User: The target is an NYN domain-containing protein.

Target sequence: MVTRRLVDPDVPPGRALHLIDLENLLDGRHEQADVSDVRWAVGRFCRGADWRRDDLVVVAANPALLGRVAYDLPAGWQKVAARGADGADRALLERAAPDLVRHRFHRLVVGSGDGAFADLARALRRAGGEVWVVATGGHVSRRLARCASTLVLLDEPAVTNGTAPLAPPPLRPCRRPAARPVTVPAYVST

Starting minibinder: MRIVANRPVDAATAEALEREMARARERIRVRLADAPSVVRGADLGDDDSIYVLYERDGEPRLLRLR

Backbone model:
Amino acid sequence: MVTRRLVDPDVPPGRALHLIDLENLLDGRHEQADVSDVRWAVGRFCRGADWRRDDLVVVAANPALLGRVAYDLPAGWQKVAARGADGADRALLERAAPDLVRHRFHRLVVGSGDGAFADLARALRRAGGEVWVVATGGHVSRRLARCASTLVLLDEPAVTNGTAPLAPPPLRPCRRPAARPVTVPAYVST
Amino acid sequence: MRIVANRPVDAATAEALEREMARARERIRVRLADAPSVVRGADLGDDDSIYVLYERDGEPRLLRLR
Repeated sequence: MVTRRLVDPDVPPGRALHLIDLENLLDGRHEQADVSDVRWAVGRFCRGADWRRDDLVVVAANPALLGRVAYDLPAGWQKVAARGADGADRALLERAAPDLVRHRFHRLVVGSGDGAFADLARALRRAGGEVWVVATGGHVSRRLARCASTLVLLDEPAVTNGTAPLAPPPLRPCRRPAARPVTVPAYVST
Repeated sequence: MRIVANRPVDAATAEALEREMARARERIRVRLADAPSVVRGADLGDDDSIYVLYERDGEPRLLRLR
């Protein structure tokens, strides 16, 4: 039997490709998020994903969000504007050709729960690479999860033998008196 | 997948689950980004669930994603 080497030995050890859907990282609350919220969410992602400075990062978001925060994202991250429900997925996948990813990276990090990434994830796993899926909001396509070597849950798990949260939690943990916070949408007067 | 269960388990049950998860043929690692929570094991169950044994504030808990 002929063993084919699918991982290029010229790729530095531990180098990863991160594909980040910024709107997914903000759990769909991007209209409410300010720069501090984005910095916090990105910091949480980087810790959860074991991001290193040598890694390659592509981050996608709608143009309005990028216009607000692009310069506050880490320098050296590739920023891609994308529109629509599936636009971020397509923009990220266009920059992650399966053959190129297999030969250049030992680890793929998907900052999305979307099943659109499953075929790329499977290709890298079959080549002996690692696939990390970094999820927000607890939603991960079953199809994608089956391709992961590691699943990172960024949110604290909800307690199911008690009452479900009545309102979405803040993007950042906060300390408050016993009274529940009153959440005001970013454009209440609109 | 979504969280369908998250409940405490006693210490003896947690130790038994951790040993069982360490023997799983099909492995998936699960990490929780919250630093106080420590993952002790995970298993991709036959029912298309992911089972995660973790500790929060010293209390063992079993998380099920489906």

Reply: Every structure and binding outcome here is a prediction from a modeled interface, not a measurement.

User: What happens if the binder changes arginine 2 to tyrosine and proline 8 to valine?

Reply: Predicted binding is greatly reduced. Arg2 only grazes target Gly138 and Pro8 has no lasting contact, yet the candidate cannot be placed reliably. The contacts don't explain this, and the starting design remains the baseline.

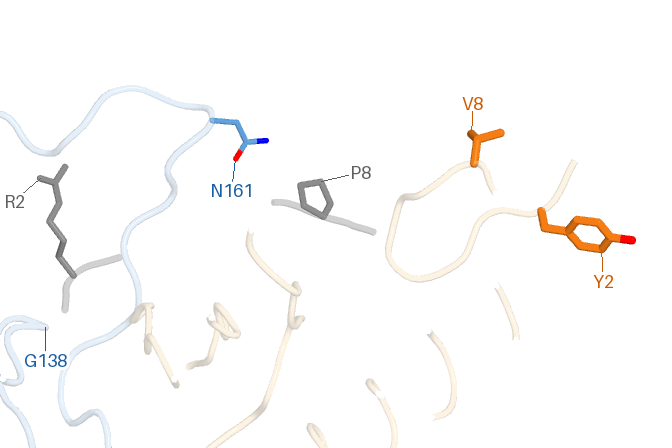
Arginine 2 to tyrosine and proline 8 to valine, overlaid on the earlier pose by target Gly138 and Asn161, with old side chains gray, new ones orange and target residues blue. These views use one predicted model apiece and draw its polar contacts as dashes; the description keeps to bonds found in a majority of the models.

User: What about isoleucine 3 to proline, arginine 29 to aspartate and arginine 66 to alanine?

Reply: This candidate is favored by the calculation and becomes the baseline. Pro3 keeps the contact with target Pro157 and adds Gly138. Asp29 preserves the backbone hydrogen bonds to target Ser149 and Leu151, while Ala66 removes a likely repulsion with target Arg142. The binder shifts, and its Tyr54 gains a hydrogen bond to target Glu156. Any of the three substitutions could contribute.

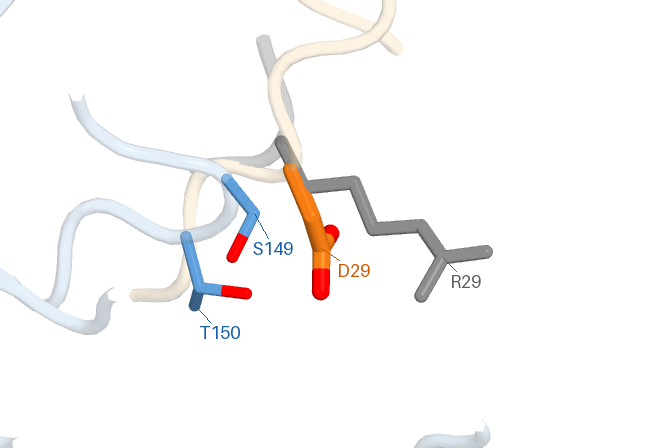
Arginine 29 to aspartate in the new pose, beside target Ser149 and Thr150.

User: And valine 30 to tyrosine with aspartate 46 to glutamate?

Reply: The pair is predicted to be very harmful. No reliable pose emerges. Val30 rests against target Leu153 from within the binder strand that pairs with the target, where a bulky ring may not fit. Asp46 has no stable contact to lose, though its substitution may also matter.

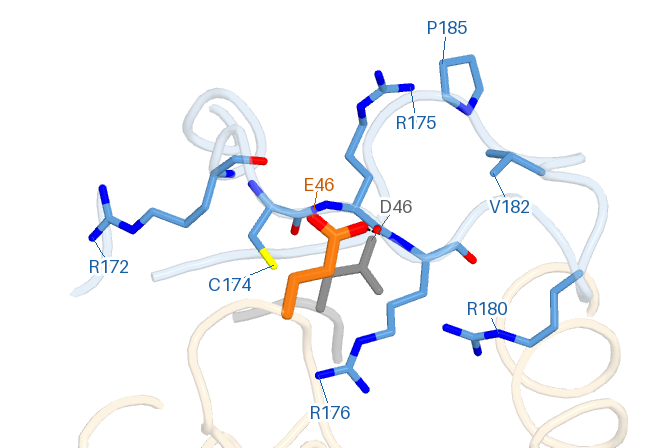
Aspartate 46 to glutamate, with target residues including Cys174, Arg175 and Arg176.

User: How do aspartate 47 to arginine and leucine 63 to phenylalanine fare?

Reply: They are strongly disfavored by the calculation, which finds no convincing complex. Phenylalanine may disturb the fit of Leu63 against target Pro157. Asp47 has no regular partner, but arginine there could bring positive charge too near target Arg142 and Arg146.

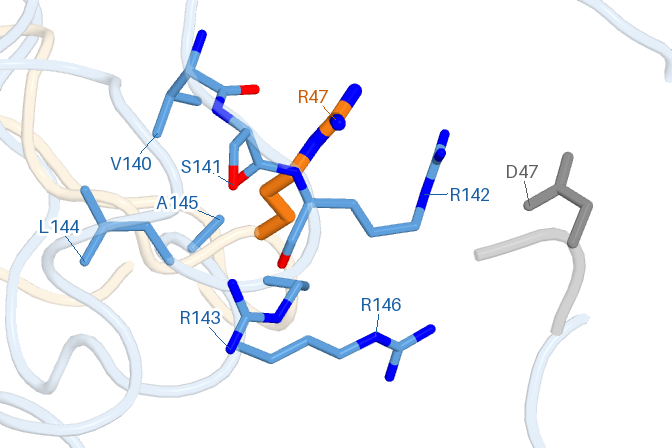
Aspartate 47 to arginine, overlaid on the earlier pose near target Arg142, Arg143 and Arg146.

User: What about arginine 23 to alanine and leucine 44 to phenylalanine?

Reply: Predicted binding is improved, and both carry forward. Leu44 hardly reaches target Arg146, whereas Phe44 lies against it, plausibly because a ring offers arginine a broad surface. The pose adjusts, bringing binder Leu17 onto target Leu171. Position 23 has no lasting contact either way, but its effect is not tested separately.

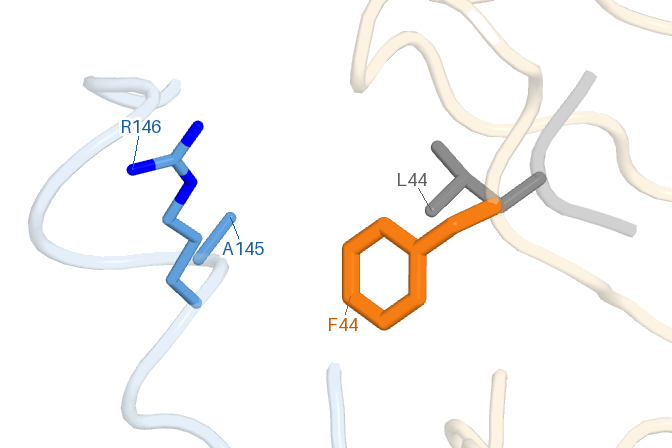
Leucine 44 to phenylalanine, beside target Ala145 and Arg146.

User: And aspartate 29 to glutamate with alanine 33 to tyrosine?

Reply: Predicted binding is essentially unchanged, so the baseline stays. Tyr33 adds contacts with target Arg44 and Arg47. Glu29 keeps the backbone pairing but loses aspartate's hydrogen bond and packing with target Thr150. Gains and losses may cancel.

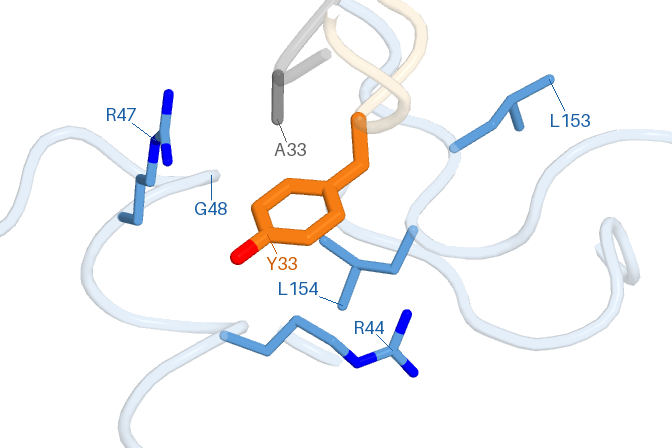
Alanine 33 to tyrosine, among target Arg44, Arg47 and Leu154.

User: What follows from proline 3 to isoleucine, glutamate 20 to aspartate and arginine 31 to asparagine?

Reply: Predicted binding is sharply reduced. Asn31 retains the backbone bonds and touches target Val152, but loses arginine's packing against target Trp132 and Thr150, probably for lack of reach. Ile3 keeps target Pro157 but gives up Gly137, Gly138 and Ala158. Asp20 loses only a faint touch on target Pro173.

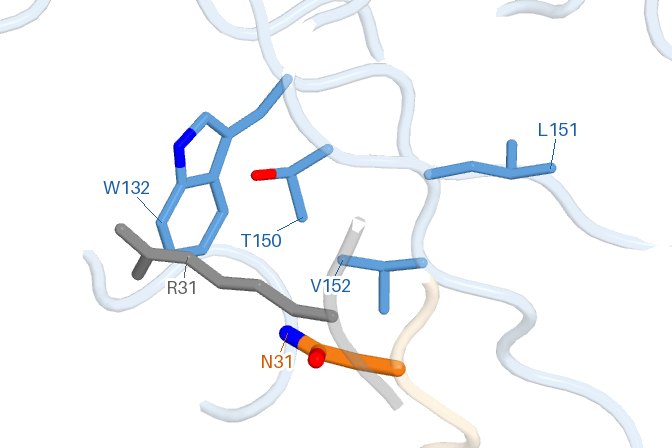
Arginine 31 to asparagine, with target Trp132, Thr150 and Val152.

User: How about glutamate 26 to arginine, alanine 33 to leucine and aspartate 57 to asparagine?

Reply: Together they are predicted to be helpful, making a new baseline. Leu33 keeps alanine's contacts with target Leu153 and Leu154 and adds Arg44, Arg47 and Gly48, perhaps covering the arginines' nonpolar stems. Binder Arg31 also regains a hydrogen bond to the backbone of target Gly48. Positions 26 and 57 make no steady contacts, so Leu33 is the likeliest contributor, though it is not isolated.

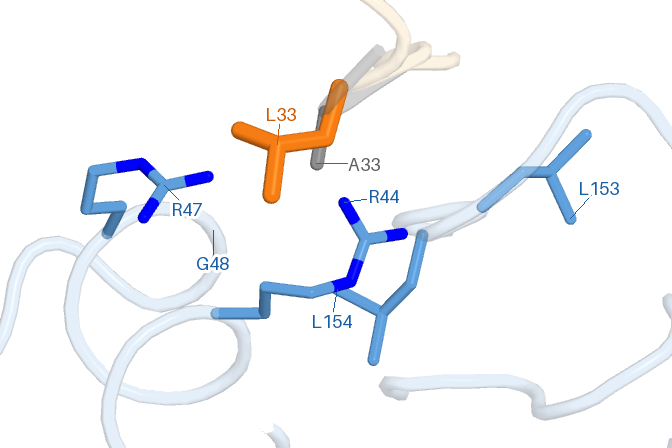
Alanine 33 to leucine, among target Arg44, Arg47, Gly48 and Leu154.

User: And leucine 17 to isoleucine, isoleucine 50 to glutamine and leucine 65 to phenylalanine?

Reply: The calculation heavily disfavors this candidate and cannot place it with confidence. Leu17 normally meets target Leu171, while Ile50 and Leu65 only skim the target. Changing the polarity or shape of these hydrophobic residues might upset the binder's own core.

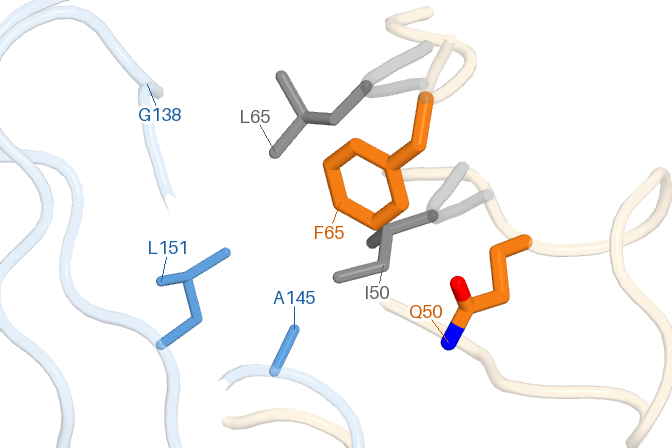
Isoleucine 50 to glutamine and leucine 65 to phenylalanine, overlaid on the earlier pose by target Gly138, Ala145 and Leu151.

User: What about alanine 24 to serine and aspartate 43 to tyrosine?

Reply: They are predicted to be harmless, but are not kept. Neither original residue holds the target, nor does Ser24. Tyr43 merely brushes target Pro169 and Leu171, apparently too lightly to matter.

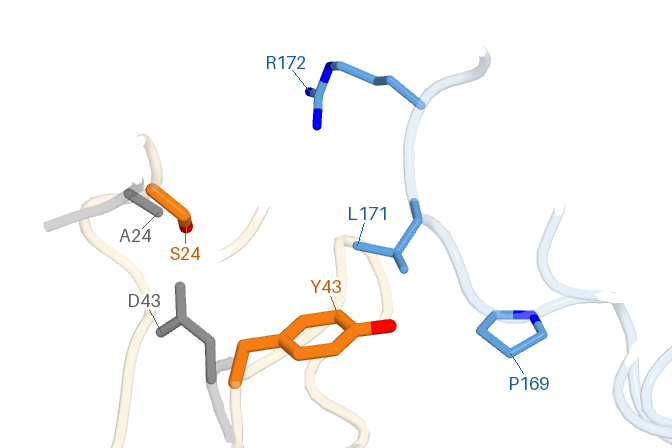
Alanine 24 to serine and aspartate 43 to tyrosine, with target Pro169, Leu171 and Arg172.

User: And aspartate 10 to serine, arginine 27 to glutamine and proline 36 to glycine?

Reply: The baseline stands, with predicted binding about the same. All three sit in binder loops, and their only target contact, a glancing one from Arg27 to target Ala148, seems dispensable.

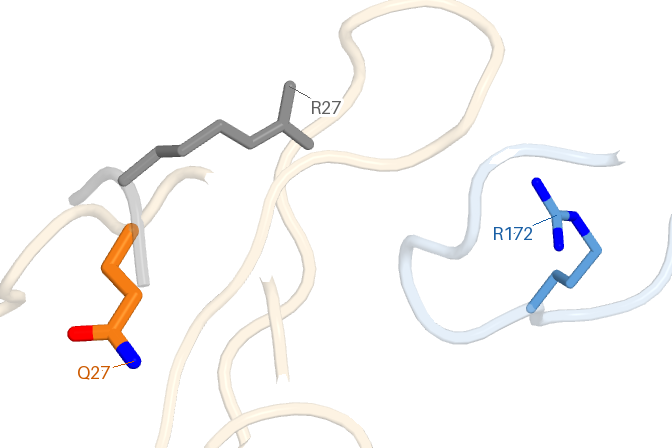
Arginine 27 to glutamine, with target Arg172.

User: How do methionine 1 to threonine, valine 4 to methionine and alanine 5 to tryptophan fare?

Reply: This set is predicted to be harmful. Thr1 loses methionine's backbone bond to target Val140 and its packing there and on Arg142. Met4 picks up target Gly137, Gly138 and Pro157, but binder Pro3 loses the latter two. Trp5 reaches target Ala164 and Pro165, seemingly without making up the difference.

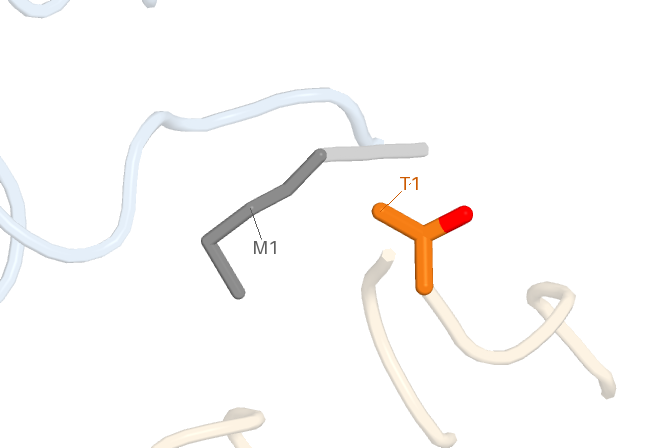
Methionine 1 to threonine in the new pose, with no target residue near enough to draw.

User: What about alanine 24 to valine, aspartate 29 to glutamate and leucine 32 to methionine?

Reply: The calculation neither favors nor disfavors them, so the baseline holds. Glu29 again keeps its backbone bonds while leaving target Thr150. Met32 retains target Leu153 but not Asp155, and Val24 just grazes target Pro173. Intact strand pairing may explain the tolerance.

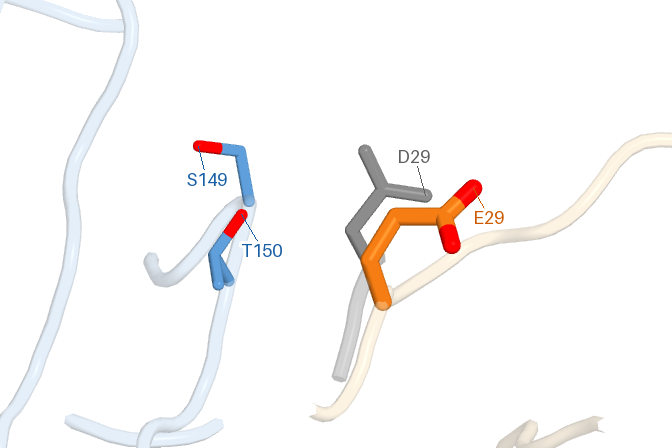
Aspartate 29 to glutamate, beside target Ser149 and Thr150.

User: And arginine 7 to tyrosine, serine 49 to isoleucine and arginine 56 to glutamine?

Reply: Predicted binding is much reduced. Neutral Gln56 cannot keep arginine's salt bridge to target Glu156, a plausible cause. Position 7 also moves from target Pro168 to Pro165, while position 49 stays marginal. As the pose shifts, binder Pro3 and Val30 lose packing too.

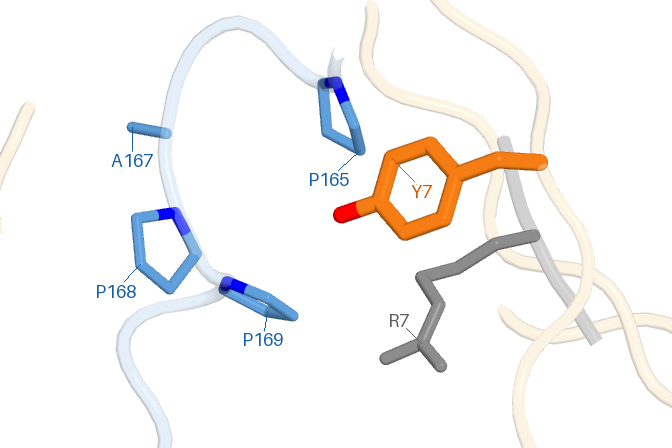
Arginine 7 to tyrosine, near target Pro165 and Pro168.

User: What about arginine 7 to glutamate, leucine 17 to alanine and aspartate 29 to leucine?

Reply: This candidate is strongly disfavored by the calculation. Without a dependable pose, the cause is uncertain. Glu7 and Ala17 may weaken the original packing on target Pro168 and Leu171, respectively, and Leu29 puts a nonpolar side chain where charged ones have been tolerated.

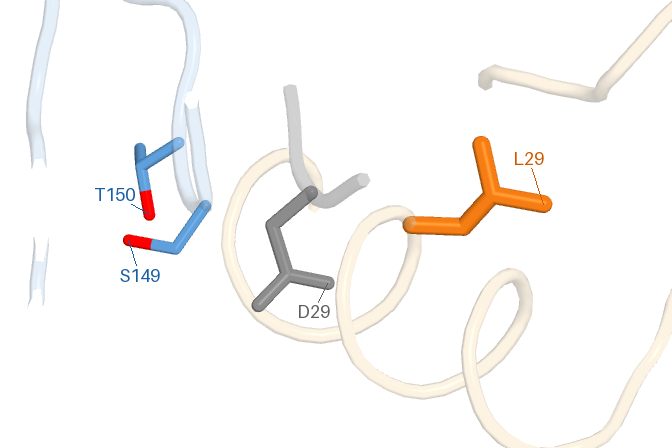
Aspartate 29 to leucine, overlaid on the earlier pose beside target Ser149 and Thr150.

User: Which design is best overall?

Reply: It carries Pro3, Ala23, Arg26, Asp29, Leu33, Phe44, Asn57 and Ala66, and its predicted binding is greatly improved over the start.

Final sequence: MRPVANRPVDAATAEALEREMAAARRRIDVRLLDAPSVVRGADFGDDDSIYVLYERNGEPRLLRLA

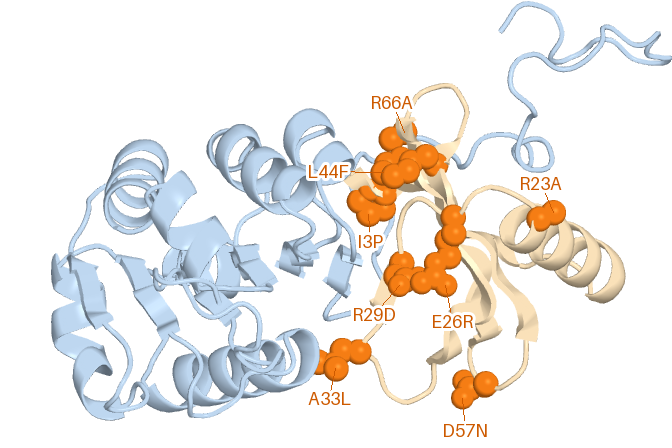
The final complex, with the target pale blue, the binder pale orange and substituted side chains as orange spheres.

User: What does this target want from a binder?

Reply: The predictions favor backbone pairing between binder positions 29 to 33 and target Ser149, Leu151 and Leu153. Along that stretch, they favor an acidic residue at 29, compact valine at 30, a long arginine at 31 reaching target Trp132 and Asp50, and leucine at 33 against the target's helix.

Around it, the favored design sets Met1 on target Val140, Pro3 by target Gly138 and Pro157, Leu63 on that same proline and Leu17 on target Leu171. Aromatic Phe44 ends up against target Ala145. Charges are complementary, with Asp48 facing target Arg146, and Arg56 and Arg61 facing target Glu156.

The predictions argue against shortening positions 1, 17 or 31, neutralizing 56, making 50 polar, placing rings at 30 or 63, or adding positive charge near target Arg142. Because the substitutions come in groups, each of these preferences remains an inference.